Scientist: The target is a sulfurtransferase from Betaproteobacteria, possibly just one domain of it. Its site combines helices and loops, and our starting design is a 75-residue minibinder.

Target sequence: MPVQRLFVATATALMLLSIHACSRDSGPALAAPEAFAQAQAGKLTLIDIRRPDEWRQTGVAKNALRINMAHPQGASGFVQQVATEVGGDRNTPIGLICRTGNRTSHMQHALREAGFTQVYNIKEGMVGSAAGPGWIARGLPVEPCKTC

Starting binder: DKIIKKIIEELIEFLIDFKEFIKYFYLFIKTLIESIKNGNINYEKLKIYIEYAYIYYNDAYEALRELIKFIEEAA

How do the two meet?

Colleague: The structures and binding effects are all predictions from modelled interfaces, not measurements. The binder's second helix supplies most of the contacts. Its I48 and Y52 lie against the target loop from M69 to G74, while its I55 and D59 meet the target helix carrying N102, R103 and H106. On the binder's first helix, E10 and E13 form salt bridges with target R99.

Scientist: Each round is compared with the best design so far, initially the starting one. What does I55→P do to complex formation?

Colleague: It is predicted to be strongly disfavoured, so the starting design stays. Binder I55 packs against target M69, R103 and H106, and its backbone hydrogen-bonds to N102. With proline, no reliable bound arrangement emerges. Proline lacks a backbone NH and tends to kink helices, so it probably distorts this stretch as well as removing the isoleucine's packing.

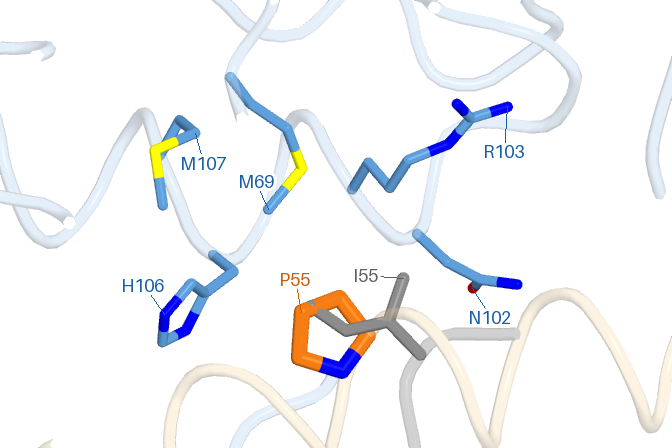
I55→P near target M69, N102, R103 and H106, with the old side chain gray, the new one orange and target residues blue. Only one of the repeated predictions is pictured each time, with dashes for its possible hydrogen bonds; a bond that most other predictions lack is treated as absent in the text.

Scientist: What would you expect N58→S/D59→E to do to binding strength?

Colleague: Probably nothing, so neither is kept. Binder N58 only grazes target N102 and H106, whereas serine hydrogen-bonds to N102. Glutamate at 59 preserves the aspartate's hydrogen bond to N102 and salt bridge with R103. However, binder I55 loses its contacts with those same residues, which may cancel any gain.

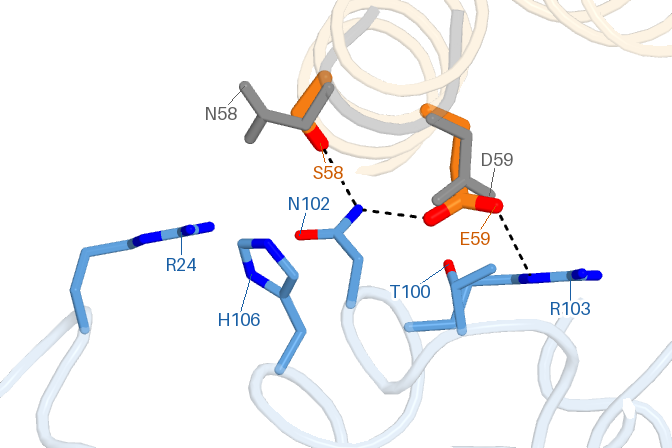
N58→S/D59→E beside target N102, R103 and H106.

Scientist: How would you rate Y52→V/I55→Y?

Colleague: Very harmful, most likely, and we leave it behind. Binder Y52 rests on target M69, A70 and G74 and hydrogen-bonds to that loop's backbone. The variant cannot be placed on the target with confidence. Valine may be too short to reach the loop, or tyrosine too bulky for the space I55 fills, but the pair doesn't separate those explanations.

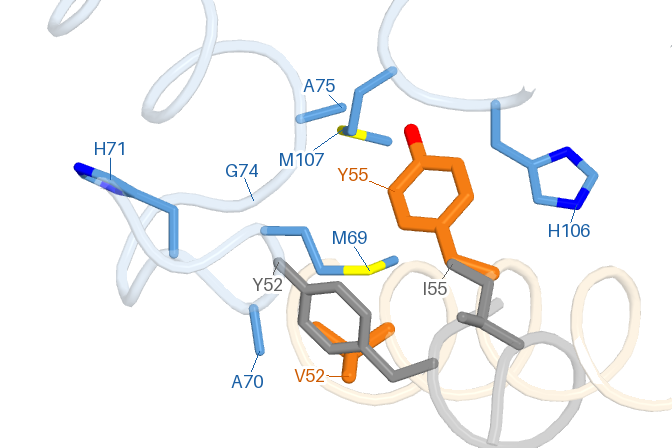
Y52→V/I55→Y with target M69, A70, H71, G74 and H106.

Scientist: How does complex formation fare with N58→V/D59→Y?

Colleague: It is predicted to be heavily disfavoured, with no dependable binding geometry, so we still hold the starting design. Binder N58 has little contact to lose, but D59 engages target N102 and R103. An uncharged, bulky tyrosine cannot reproduce its salt bridge. That makes it the likelier cause, though valine may contribute.

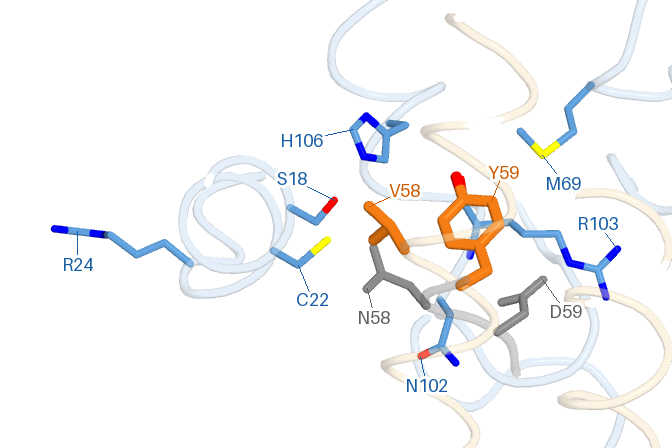
N58→V/D59→Y near target M69, N102, R103 and H106.

Scientist: Would E62→I change the strength of binding?

Colleague: It would probably strengthen it, and this becomes the best design so far. Binder E62 makes no lasting contact with the target, while isoleucine packs against target N102. The benefit could come from that packing, or from removing an unpaired charge at the edge of the interface.

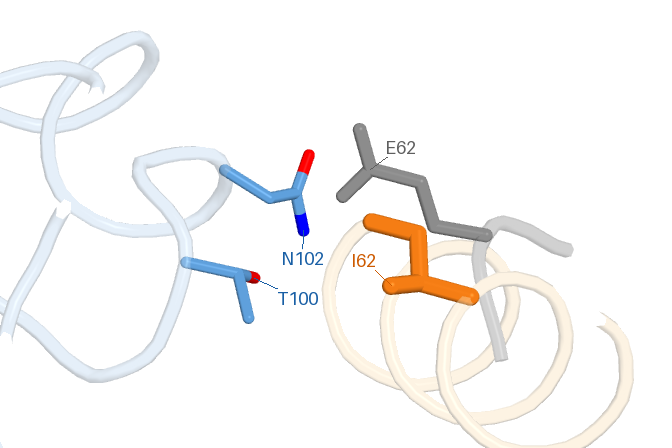
E62→I next to target T100 and N102.

Scientist: What is your rating of I48→S/Y54→K?

Colleague: Harmful, most likely, so it is dropped. Binder I48 packs on target Q73 and G74, but the small serine only brushes the loop. Binder Y54 lies against target L17, A21 and H106, while lysine finds no stable partner. The binder also shifts, and its Y52 trades a hydrogen bond to the target backbone at H71 for one at A75. Lost packing is a plausible cause, at either position or both.

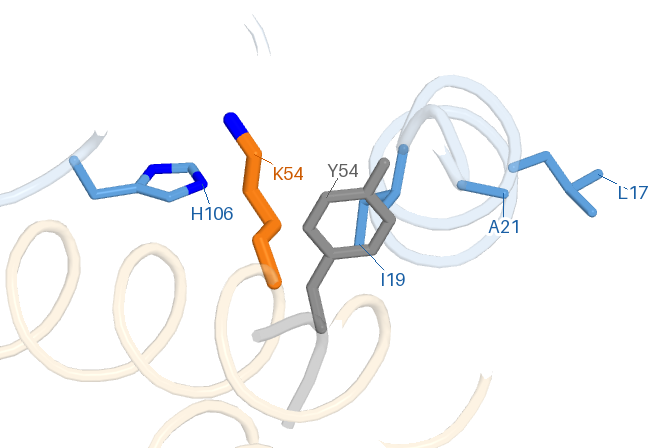
Y54→K with target L17, A21 and H106.

Scientist: What is the prediction for complex formation with S35→N/N58→Q?

Colleague: It is predicted to be favoured, and both substitutions carry forward. Binder position 35 has no persistent target contact before or after. At 58, glutamine is one methylene longer than asparagine, and it turns a glancing touch into packing on target N102 and a hydrogen bond to H106. That extra reach is the likely explanation, although it isn't tested alone.

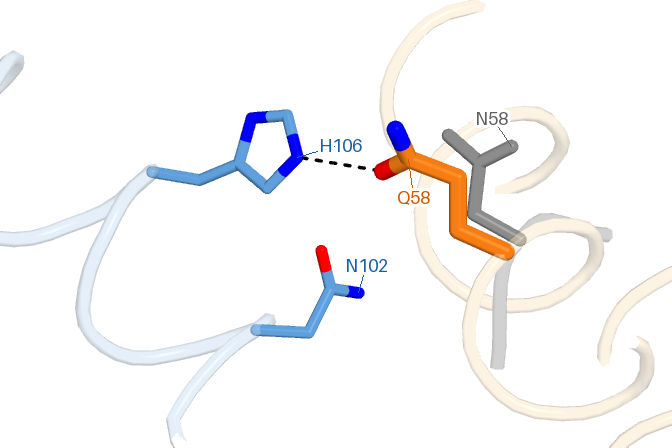
N58→Q beside target N102 and H106.

Scientist: What should E10→M/G39→D do to binding strength?

Colleague: Probably nothing, and we don't adopt it. Methionine gives up the salt bridge between binder E10 and target R99, and the new aspartate in the binder's loop hardly reaches target R5. But the binder repositions: its D17 pairs with R99, and its E20 and Y56 pack on target R51. Those contacts may make up the loss.

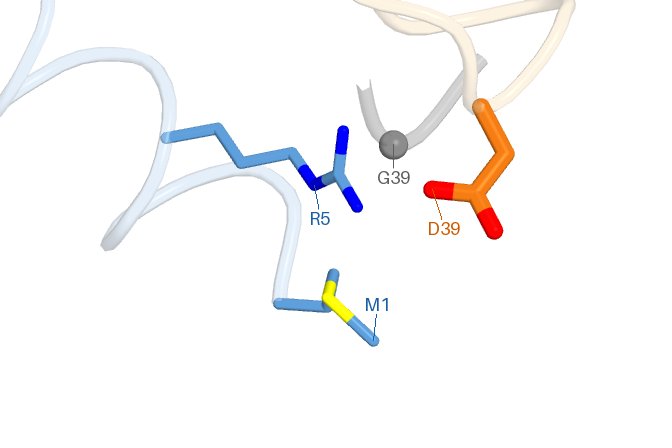
G39→D near target M1 and R5.

Scientist: Rate I48→W/D59→E for me.

Colleague: Neutral, most likely, so the best design so far stands. Tryptophan keeps the isoleucine's contacts with target Q73 and G74 and extends to P72. Glutamate again holds target N102 and R103. Elsewhere there are gains, including a hydrogen bond from binder Q58 to N102, but binder E13 loses its salt bridge with target R99 and binder Y52 loosens its hold on A70 and H71. The changes appear to balance.

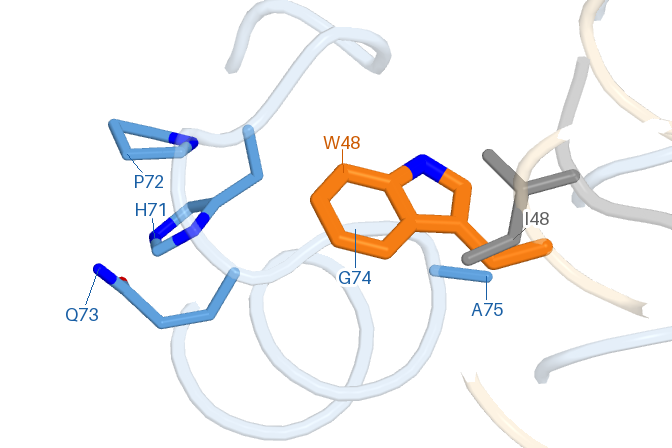
I48→W along the target loop from H71 to A75.

Scientist: How would D17→N/I62→T affect complex formation?

Colleague: It is predicted to be about unchanged, and neither is retained. Binder D17 has a salt bridge with target R51 in the current model, and asparagine only skims that arginine. Binder I62 packs on target T100 and N102, while threonine just touches T100. The contacts don't explain why these losses cost so little. Threonine is also uncharged, so perhaps shedding the glutamate at 62 matters more than close packing.

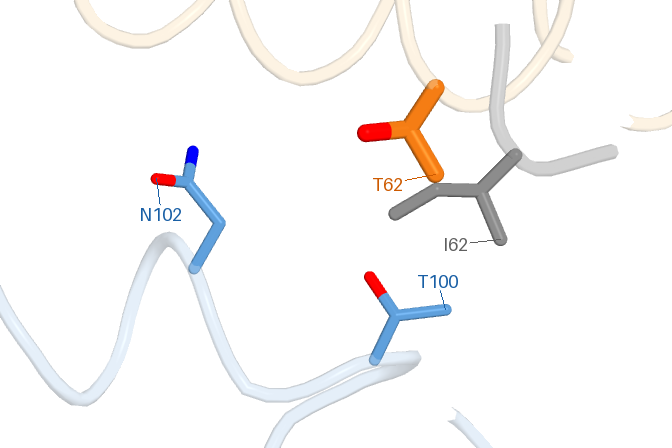
I62→T next to target T100 and N102.

Scientist: What do you expect of E51→L for binding strength?

Colleague: Probably no change, so E51 stays. This binder glutamate packs against target H20, while leucine makes only a faint contact with H106. Neither seems to contribute much.

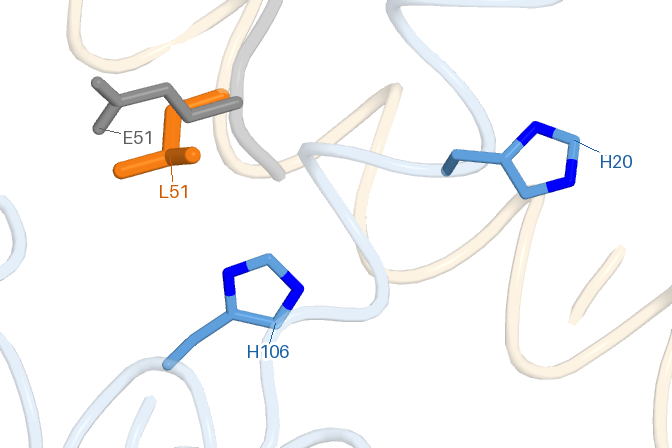
E51→L with target H20 and H106.

Scientist: And your assessment of I16→K/E66→R?

Colleague: Beneficial, most likely, making this the best design so far. Binder I16 scarcely meets target R51 and D53, whereas lysine forms a salt bridge with D53. Binder E66 has no regular partner, but arginine packs on target V127 and hydrogen-bonds to the backbone of G128. These long, positive side chains plausibly extend the interface enough to outweigh R66's closeness to positive target R99 and a lost salt bridge between binder E13 and target R51. Either or both could be responsible.

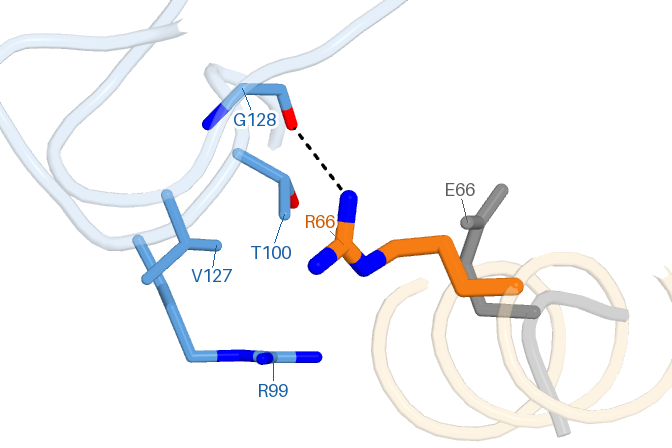
E66→R among target R99, T100, V127 and G128.

Scientist: What happens to complex formation with K45→W/Y52→F?

Colleague: It is predicted to be disfavoured, so we discard the pair. Tryptophan packs on target P72, which binder K45 barely reaches. Phenylalanine preserves the ring's packing on target M69, A70 and G74, but without a hydroxyl it loses the hydrogen bonds to the backbone of M69 and H71. Binder I48 also slips off target Q73. This round alone can't assign the cause.

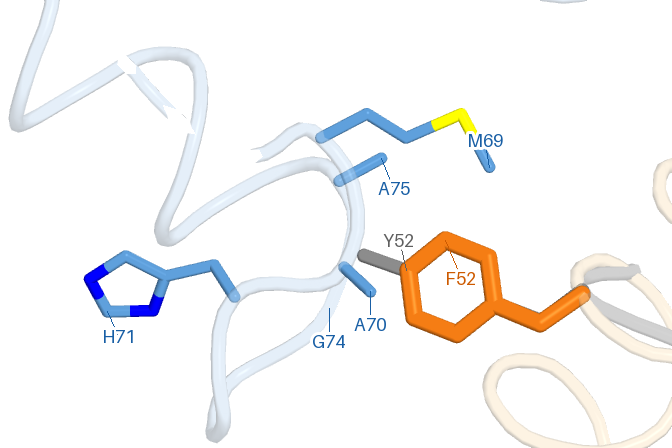
Y52→F near target M69, A70, H71 and G74, with the old binder laid onto the new pose.

Scientist: What would Y52→F alone do to binding strength?

Colleague: Probably nothing, and we keep the tyrosine. The same hydrogen bonds disappear and the same packing remains, suggesting that the ring matters more than the hydroxyl. The previous setback therefore points to W45, or to the combination, despite the tryptophan's added contact.

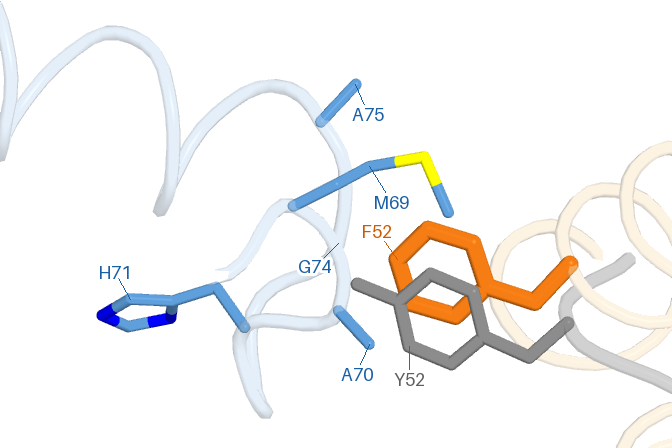
Y52→F against target M69, A70, H71 and G74.

Scientist: How do you rate E10→L/D59→Y?

Colleague: Severely harmful, most likely, so it goes no further. Binder E10 and D59 pair with target R99 and R103 respectively, and without those acids no convincing complex is modelled. Replacing E10 was tolerated in an earlier pair, while both pairs containing Y59 lose their placement. That implicates the tyrosine, through lost charge or added bulk, without isolating it.

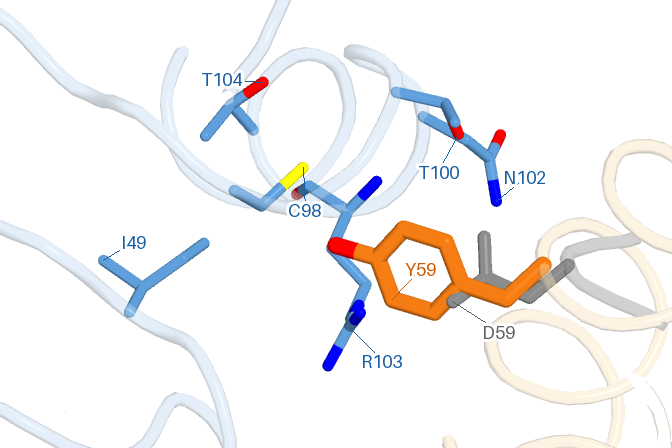
D59→Y near target T100, N102 and R103, with the variant laid onto the earlier design's pose.

Scientist: What do you predict for complex formation with I50→L/Y54→K?

Colleague: It should be essentially unaffected, and the pair isn't taken up. Binder position 50 makes no sustained target contact with either side chain. Binder Y54 now packs only on target H106, which lysine touches lightly, and binder Q58 loses its packing on N102. The earlier penalty with K54 may thus have come from I48→S, although Y54 also had more contacts to lose then.

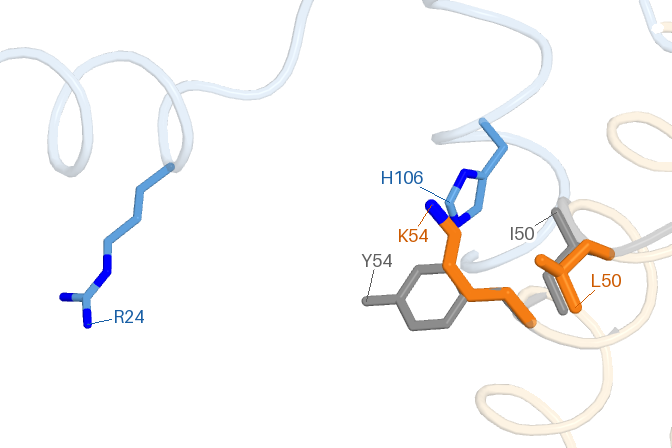
I50→L/Y54→K with target R24 and H106.

Scientist: Which design is best overall?

Colleague: The one carrying I16→K/S35→N/N58→Q/E62→I/E66→R. It is predicted to bind far better than the starting design, and its interface is modelled with confidence.

Final binder: DKIIKKIIEELIEFLKDFKEFIKYFYLFIKTLIENIKNGNINYEKLKIYIEYAYIYYQDAYIALRRLIKFIEEAA

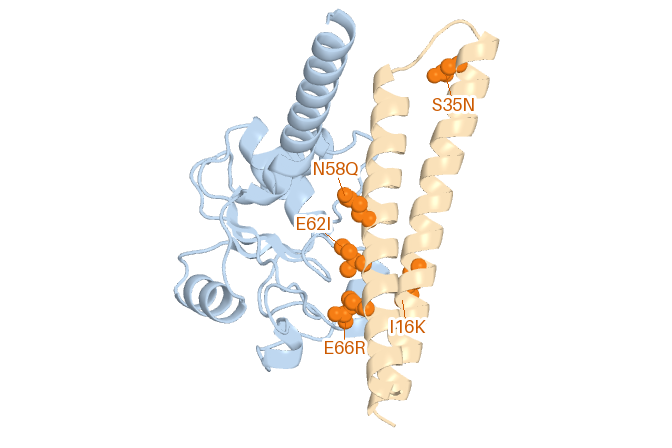
The final complex, with the target pale blue, the binder pale orange and side chains that differ from the start as orange spheres.

Scientist: So what does this target want from a binder?

Colleague: The predictions favour an intact second helix with a bulky nonpolar residue at 48 and an aromatic ring at 52 against the target's M69 to G74 loop. They favour isoleucine at 55, between target M69, R103 and H106, and aspartate or glutamate at 59 for target N102 and R103.

Around that core, the preferred design has glutamine at 58 reaching target H106, an uncharged residue at 62, lysine at 16 facing target D53, and arginine at 66 reaching V127 and G128. Acids on the first helix complement target R51 and R99, though E10 and D17 each seem replaceable.

The predictions argue against proline at 55. With less certainty, because these come in pairs, they also discourage tyrosine at 55 or 59, small side chains at 48 or 52, and tryptophan at 45.